# Reading an antibody interface on a bacterial ribonuclease P protein

The target is the protein component of bacterial ribonuclease P, the enzyme that trims precursor transfer RNAs. The binding site spans helices and neighbouring strands, mixing hydrophobic, polar and positively charged side chains.

Target sequence: MKGFRLEKRRILGGRNEFNEIFNHGRRVSSKHFLLLTQKAEESKFAFTVSRKIGGAVRRNFAKRRLREILRLNQERLPEKIHIILQAKPGFERTNFELLSEEFVVLLKKIKPIN

The binder is an antibody Fv, starting from these chains: VH: QVQLQESGPGLVKPSETLSLTCTVSGGSISSSSYSWGWIRQPPGKGLEWIGSITSSGRTNYNPSLKSRVTISVDTSKNQFSLKMNSMTAADTAVYYCARGVYEVPRDFSGAFSLSLEYWGQGTLVTVSS VL: QSALTQPPSVSGAPGQRVAISCTGSSANDWDDYPVHWYQQLPRTAPKLLIYGDNKRASGVPDRFSGSQSGTSASLVITGLQPEDEADYFCQSDEDPFTYPVFGTGTKVTVL

H: and L: mark heavy- and light-chain residues, numbered sequentially along each chain; unprefixed residues belong to the target. Every structure and effect here comes from a computational assessment of the interface, not from measurement. Each trial mutates the best design so far and is compared with it.

## Trial 1: H:Ser31 to Asn and H:Phe112 to Trp

H:Ser31 in CDR-H1 grazes His24, while H:Phe112 in CDR-H3 rests against Phe18, Phe22 and Thr48. What do these mutations do to binding?

Prediction: Binding is essentially unaltered, so the starting design stays.

The tryptophan keeps those partners and adds Ile84, while the asparagine makes no lasting contact. The hydrophobic patch seems to have room for a larger ring.

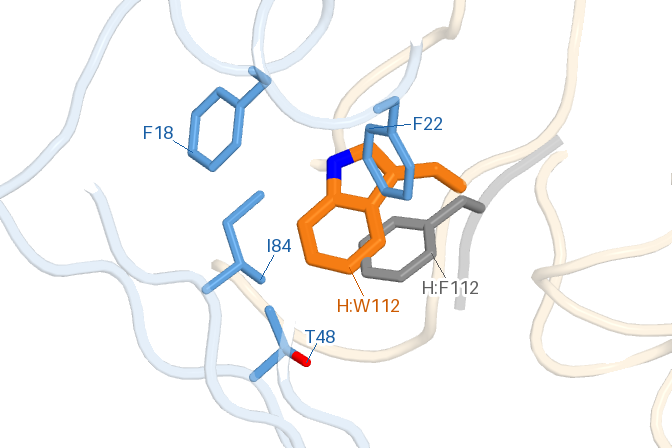
H:Phe112 to Trp beside Phe18, Phe22, Thr48 and Ile84, with the old side chain gray, the new one orange and target residues blue. Dashes in these pictures mark polar contacts in a single prediction; the description keeps to bonds found in a majority of the models.

## Trial 2: H:Thr54 to Lys, H:Tyr102 to Pro, H:Phe112 to Tyr and L:Asp95 to Ser

H:Thr54 touches Asn23, H:Tyr102 lies against Asn19 and Phe22, and H:Phe112 covers the hydrophobic patch. L:Asp95 hydrogen-bonds to Ser50 and the Arg51 backbone. How does affinity change?

Prediction: It probably falls sharply, and the mutations are dropped.

No reliable pose emerges. Proline removes an aromatic ring and constrains the loop, which may disturb the backbone hydrogen bond from H:Tyr102 to Asn19, but any of the four could be responsible.

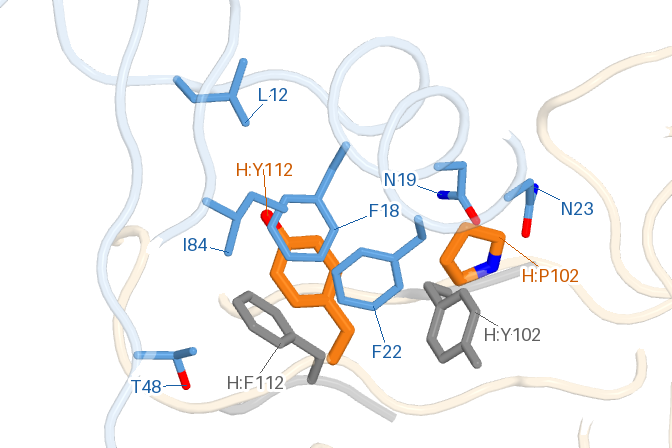
H:Phe112 to Tyr and H:Tyr102 to Pro, overlaid on the earlier pose near Phe18, Asn19 and Phe22.

## Trial 3: H:Glu103 to Thr, H:Val104 to Ile, H:Ala111 to Ser and H:Phe112 to Trp

Within CDR-H3, H:Glu103 forms a salt bridge with Arg15, H:Val104 touches Phe18, H:Ala111 brushes Thr48, and H:Phe112 meets Phe18, Phe22 and Thr48. Does this variant bind more strongly?

Prediction: Yes, it appears to, and all four mutations are carried forward.

The salt bridge goes, but the isoleucine reaches both Phe18 and Phe22, and the tryptophan now sits against Phe22, Leu34 and Leu36. The serine just reaches Gln86. Broader hydrophobic coverage may explain the gain, though tryptophan brought none in trial 1.

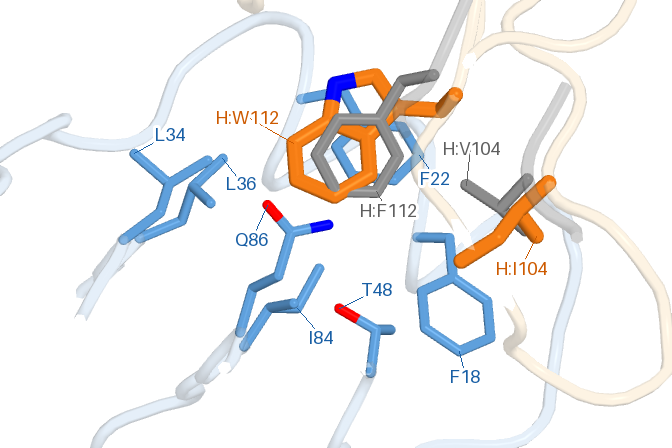
H:Phe112 to Trp and H:Val104 to Ile among Phe18, Phe22, Leu34 and Leu36.

## Trial 4: H:Gly110 to Ile and L:Asp31 to Tyr

The backbone of H:Gly110 hydrogen-bonds to Gln86 and the Val49 backbone. L:Asp31 in CDR-L1 bonds to Arg51 and forms a salt bridge with Lys52. Does this pair favour binding?

Prediction: It disfavours binding and is set aside.

All those bonds disappear, leaving the isoleucine against Arg51 and the tyrosine barely reaching it. A branched side chain may keep the loop off the target strand, and tyrosine cannot replace the negative charge.

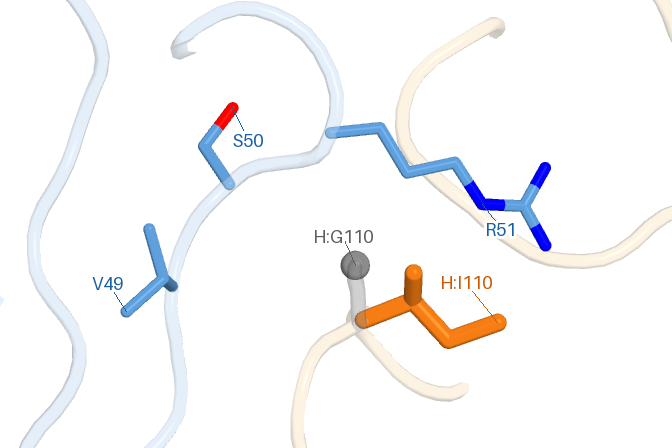
H:Gly110 to Ile near Val49, Ser50 and Arg51.

## Trial 5: H:Tyr34 to His, H:Gly110 to Gln, L:Asp32 to Thr and L:Asp53 to Tyr

H:Tyr34 skims Asn23, and H:Gly110 bonds to Val49 and Gln86. L:Asp32 hydrogen-bonds to Ser50 and the Arg51 backbone, while L:Asp53 forms a salt bridge with Arg51. What is the effect on binding?

Prediction: Binding suffers badly, so nothing is kept.

The pose shifts. The histidine still skims Asn23, the glutamine meets Phe47 without the glycine's bonds, and both light-chain positions lose contact. Removing two acids beside a basic surface plausibly adds to the cost of replacing glycine.

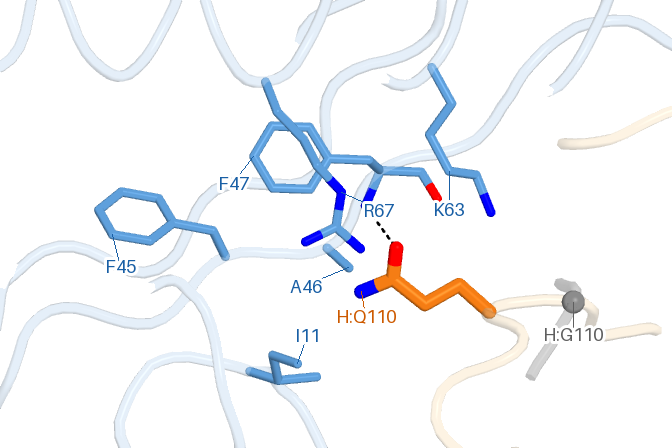
H:Gly110 to Gln near Ala46, Phe47 and Lys63.

## Trial 6: H:Tyr102 to His and L:Asp32 to Tyr

H:Tyr102 lies along Asn19, Phe22 and Asn23, its backbone bonded to Asn19. L:Asp32 holds Ser50 and Arg51. Which way does affinity move?

Prediction: Probably down, and the best design so far stands.

The histidine adds a hydrogen bond to Asn19 but packs only against Phe22. The light-chain tyrosine loses the aspartate's bonds. Either the reduced helix coverage or those missing bonds could account for the decline.

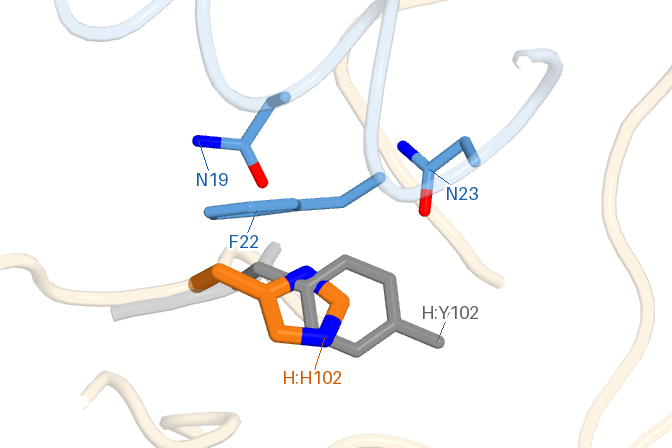
H:Tyr102 to His beside Asn19, Phe22 and Asn23.

## Trial 7: H:Arg58 to Thr and L:Asp32 to Gln

H:Arg58 in CDR-H2 hydrogen-bonds to the backbone of Asn23, His24 and Gly25, close to the like-charged Arg27. L:Asp32 bonds to Ser50 and Arg51. Is this variant a stronger binder?

Prediction: No, it appears much weaker and is discarded.

Both replacements make only glancing contact. Arginine suits the exposed backbone carbonyls at a helix end, which threonine is probably too short to reach. Any relief from repulsion fails to offset the combined losses.

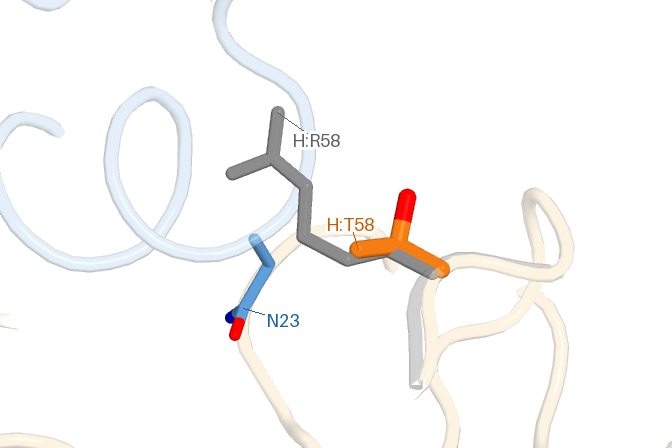
H:Arg58 to Thr beside Asn23.

## Trial 8: H:Ser33 to Gly, H:Tyr102 to Gly, H:Ser109 to Gly and H:Glu117 to Leu

H:Ser33 hydrogen-bonds to Asn16, H:Tyr102 lines the helix around Asn19, H:Ser109 contacts Arg51 and Arg59, and H:Glu117 pairs with Arg15. Do these mutations help or hinder binding?

Prediction: They strongly hinder it and are not retained.

The variant has no dependable pose. Three glycines strip away side chains and may loosen the loops, while leucine cannot form a salt bridge. Their separate costs are unknown.

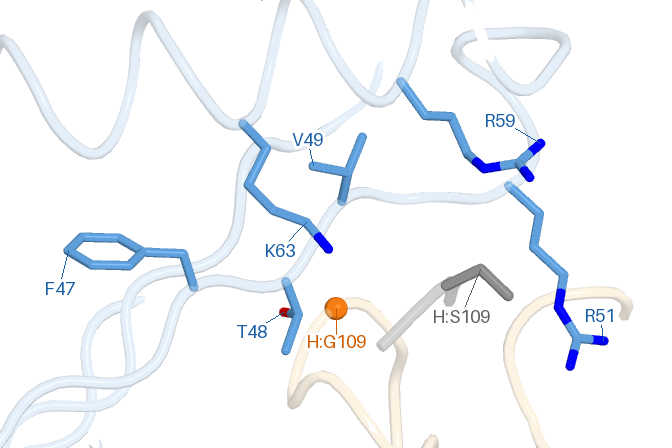
H:Ser109 to Gly, overlaid on the earlier pose near Val49, Arg51 and Arg59.

## Trial 9: H:Ser35 to Asn and H:Phe108 to Leu

H:Ser35 in CDR-H1 hardly reaches Asn23. H:Phe108 in CDR-H3 sits against Phe18 and Thr48. How does binding respond?

Prediction: Binding improves, and this becomes the best design so far.

The longer asparagine hydrogen-bonds to Asn23. The leucine keeps the ring's partners, adds Phe47 and pairs its backbone with that of Val49. A smaller hydrophobic group may let the loop settle closer, although either mutation could supply the gain.

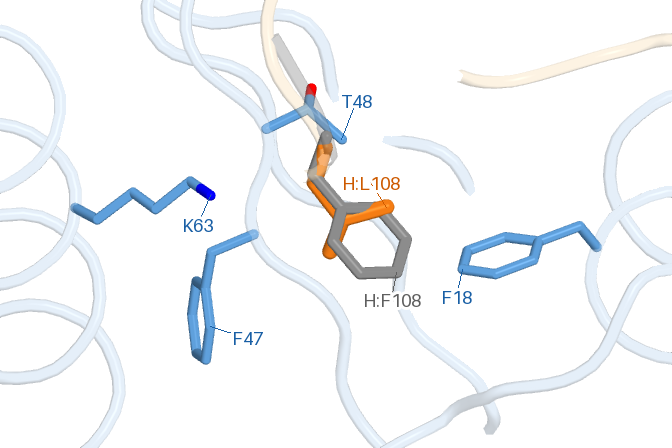
H:Phe108 to Leu among Phe18, Phe47 and Thr48.

## Trial 10: H:Leu108 to Tyr and L:Asn28 to Asp

H:Leu108 touches Phe18, Phe47 and Thr48 and bonds to the Val49 backbone. L:Asn28 grazes Lys52. What happens to affinity?

Prediction: It probably drops, so both original residues stay.

Like the earlier phenylalanine, tyrosine lacks the Phe47 contact and the Val49 bond, suggesting that rings fit less well here. The aspartate forms no salt bridge with Lys52.

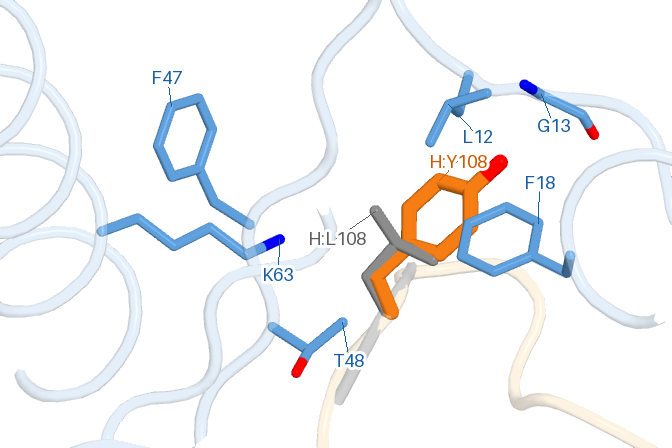
H:Leu108 to Tyr near Phe18, Phe47 and Thr48.

## Trial 11: H:Ser55 to Asn and H:Ser56 to Thr

In CDR-H2, H:Ser55 brushes His24 and H:Ser56 hydrogen-bonds to it. Does the variant bind more tightly?

Prediction: No, it appears comparable, and the serines remain.

The asparagine now bonds to His24, while the threonine simply rests against it. One hydrogen bond replaces another, which may explain the even result.

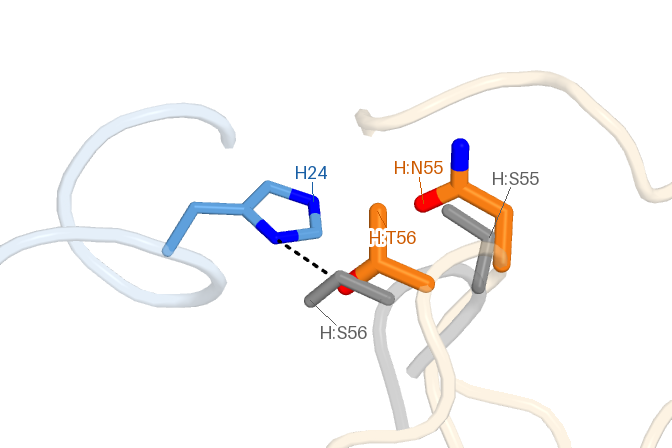
H:Ser55 to Asn and H:Ser56 to Thr beside His24.

## Trial 12: H:Leu108 to Lys and L:Asp32 to Ser

H:Leu108 nestles among Phe18, Phe47 and Thr48, and L:Asp32 bonds to Ser50 and Arg51. Is binding favoured or disfavoured?

Prediction: It is heavily disfavoured, and neither mutation is kept.

The lysine only skims Leu12, Gly14 and Phe18, and the serine bonds to Arg59 instead. Neighbouring CDR-H3 contacts with Arg59 and Lys63 vanish. A charged group likely suits the leucine's hydrophobic niche poorly, and both mutations make the binder more positive against a basic target.

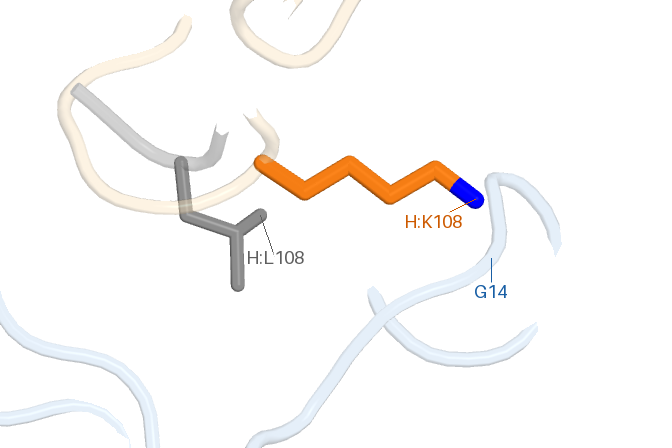
H:Leu108 to Lys near Gly14.

## Trial 13: H:Ser33 to Lys and H:Arg58 to His

H:Ser33 hydrogen-bonds to Asn16 and, through its backbone, to Asn23. H:Arg58 grips the backbone from Asn23 to Gly25. What effect do these mutations have?

Prediction: Binding suffers severely, and the best design so far is unchanged.

The lysine keeps the backbone bond but merely leans on Asn16. The histidine, like threonine before it, loses the arginine's hydrogen bonds, again suggesting that reach matters here.

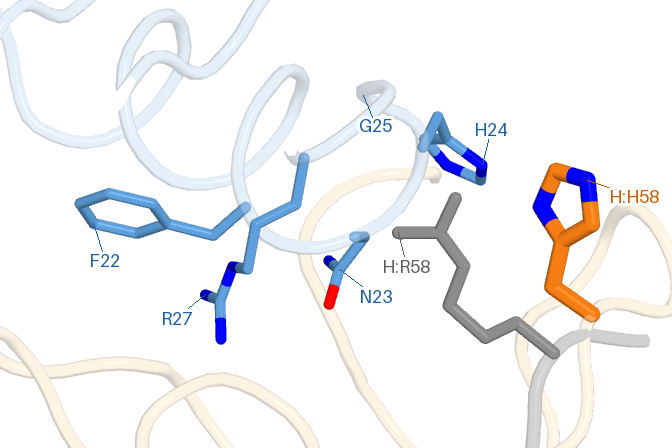
H:Arg58 to His near Asn23, His24, Gly25 and Arg27.

## Trial 14: H:Trp112 to Phe and L:Phe97 to Gly

H:Trp112 contacts Phe22, Leu34, Leu36 and Ile84. L:Phe97 in CDR-L3 meets Phe22, Arg27 and Leu36. How is affinity affected?

Prediction: It probably falls a long way, so the pair is dropped.

The new phenylalanine touches only Phe18 and Phe22, and the glycine scarcely reaches Arg27. Shrinking both residues uncovers Leu34 and Leu36, a likely cause of the loss.

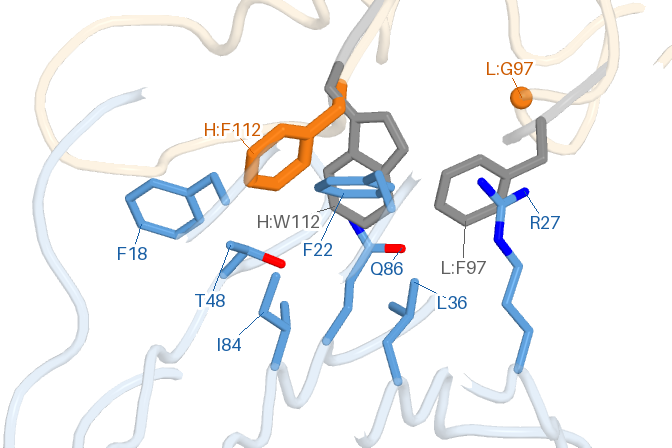
H:Trp112 to Phe and L:Phe97 to Gly around Phe18, Phe22, Arg27 and Leu36.

## Trial 15: H:Thr54 to Val and H:Thr103 to Tyr

H:Thr54 in CDR-H2 rests on Asn23, while H:Thr103 in CDR-H3 has no stable target contact. Is this variant the stronger binder?

Prediction: Yes, it appears stronger, and both mutations are carried forward.

Valine, similar in shape to threonine but nonpolar, touches His24 as well as Asn23. The tyrosine makes no stable contact, though neighbouring H:Tyr102 gains packing against Asn19. These modest changes do not clearly explain the gain.

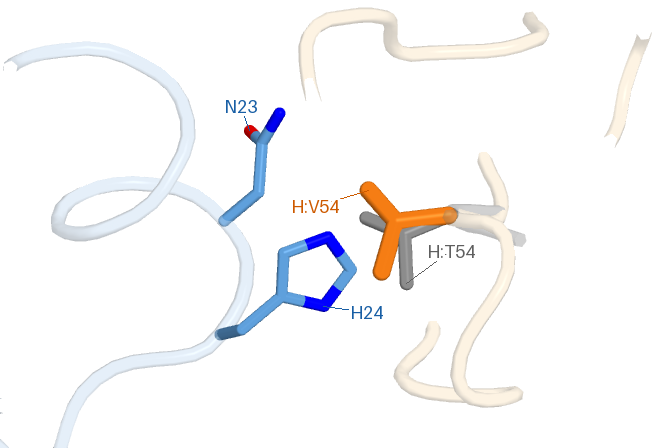
H:Thr54 to Val beside Asn23 and His24.

## Trial 16: H:Ser32 to Asp and H:Pro105 to Ala

H:Ser32 in CDR-H1 hydrogen-bonds to Glu20, with backbone bonds to Asn23 and His24. H:Pro105 in CDR-H3 grazes Arg51. Does this pair help or harm binding?

Prediction: It harms binding greatly and is set aside.

The pose moves, neither new residue holds a contact, and CDR-H1 loses bonds to Arg15 and Asn16. Glu20 may repel the aspartate, and removing proline may relax CDR-H3.

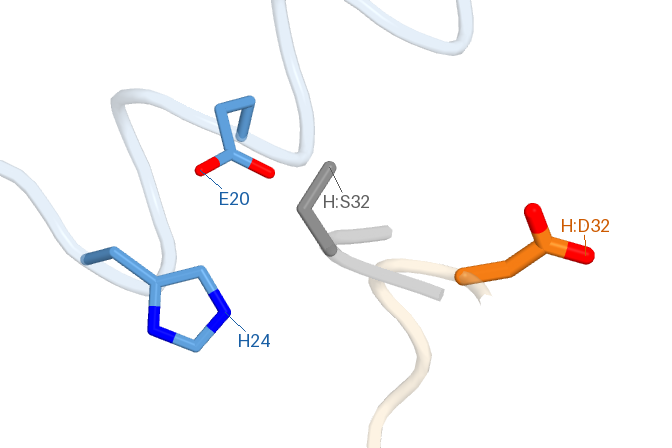
H:Ser32 to Asp near Glu20 and His24.

## The resulting design

The best design overall comes from trial 15 and includes the mutations of trials 3 and 9. It is predicted to bind far better than the start, with a confidently modelled interface.

Final sequences: VH: QVQLQESGPGLVKPSETLSLTCTVSGGSISSSSYNWGWIRQPPGKGLEWIGSIVSSGRTNYNPSLKSRVTISVDTSKNQFSLKMNSMTAADTAVYYCARGVYYIPRDLSGSWSLSLEYWGQGTLVTVSS VL: QSALTQPPSVSGAPGQRVAISCTGSSANDWDDYPVHWYQQLPRTAPKLLIYGDNKRASGVPDRFSGSQSGTSASLVITGLQPEDEADYFCQSDEDPFTYPVFGTGTKVTVL

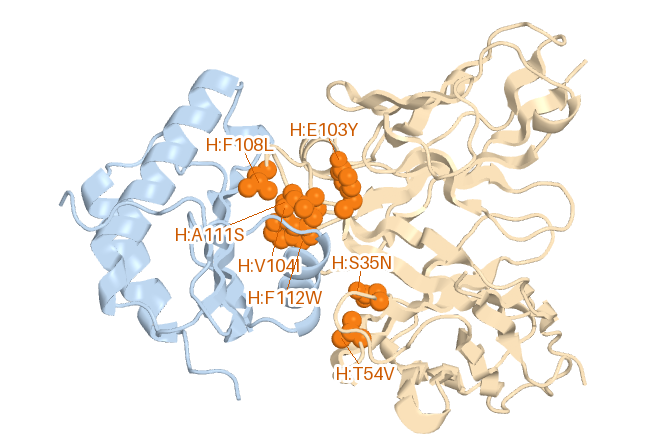
The final complex, with the target pale blue, the binder pale orange and side chains that differ from the start as orange spheres.

## What this target wants

Mutations always came in groups, so preferences at single positions are inferences. The predictions favour a hydrophobic centre: H:Ile104 and H:Leu108 against Phe18, and the large rings of H:Trp112 and L:Phe97 over Phe22 and Leu36. Leucine fares better at H:108 than aromatic residues or lysine, and glycine at H:110 preserves backbone pairing with Val49.

Along the helix from Arg15 to His24, they favour neutral hydrogen-bonding side chains at H:32, H:33 and H:35, tyrosine at H:102, a compact valine at H:54, and the long reach of H:Arg58 to the backbone at the helix end. Acids suit the basic edges, with H:Glu117 facing Arg15 and L:Asp32 beside Ser50 and Arg51.

The predictions argue against stripping away the central rings, enlarging H:Gly110, shortening H:Arg58, replacing L:Asp32 or placing a negative charge next to Glu20.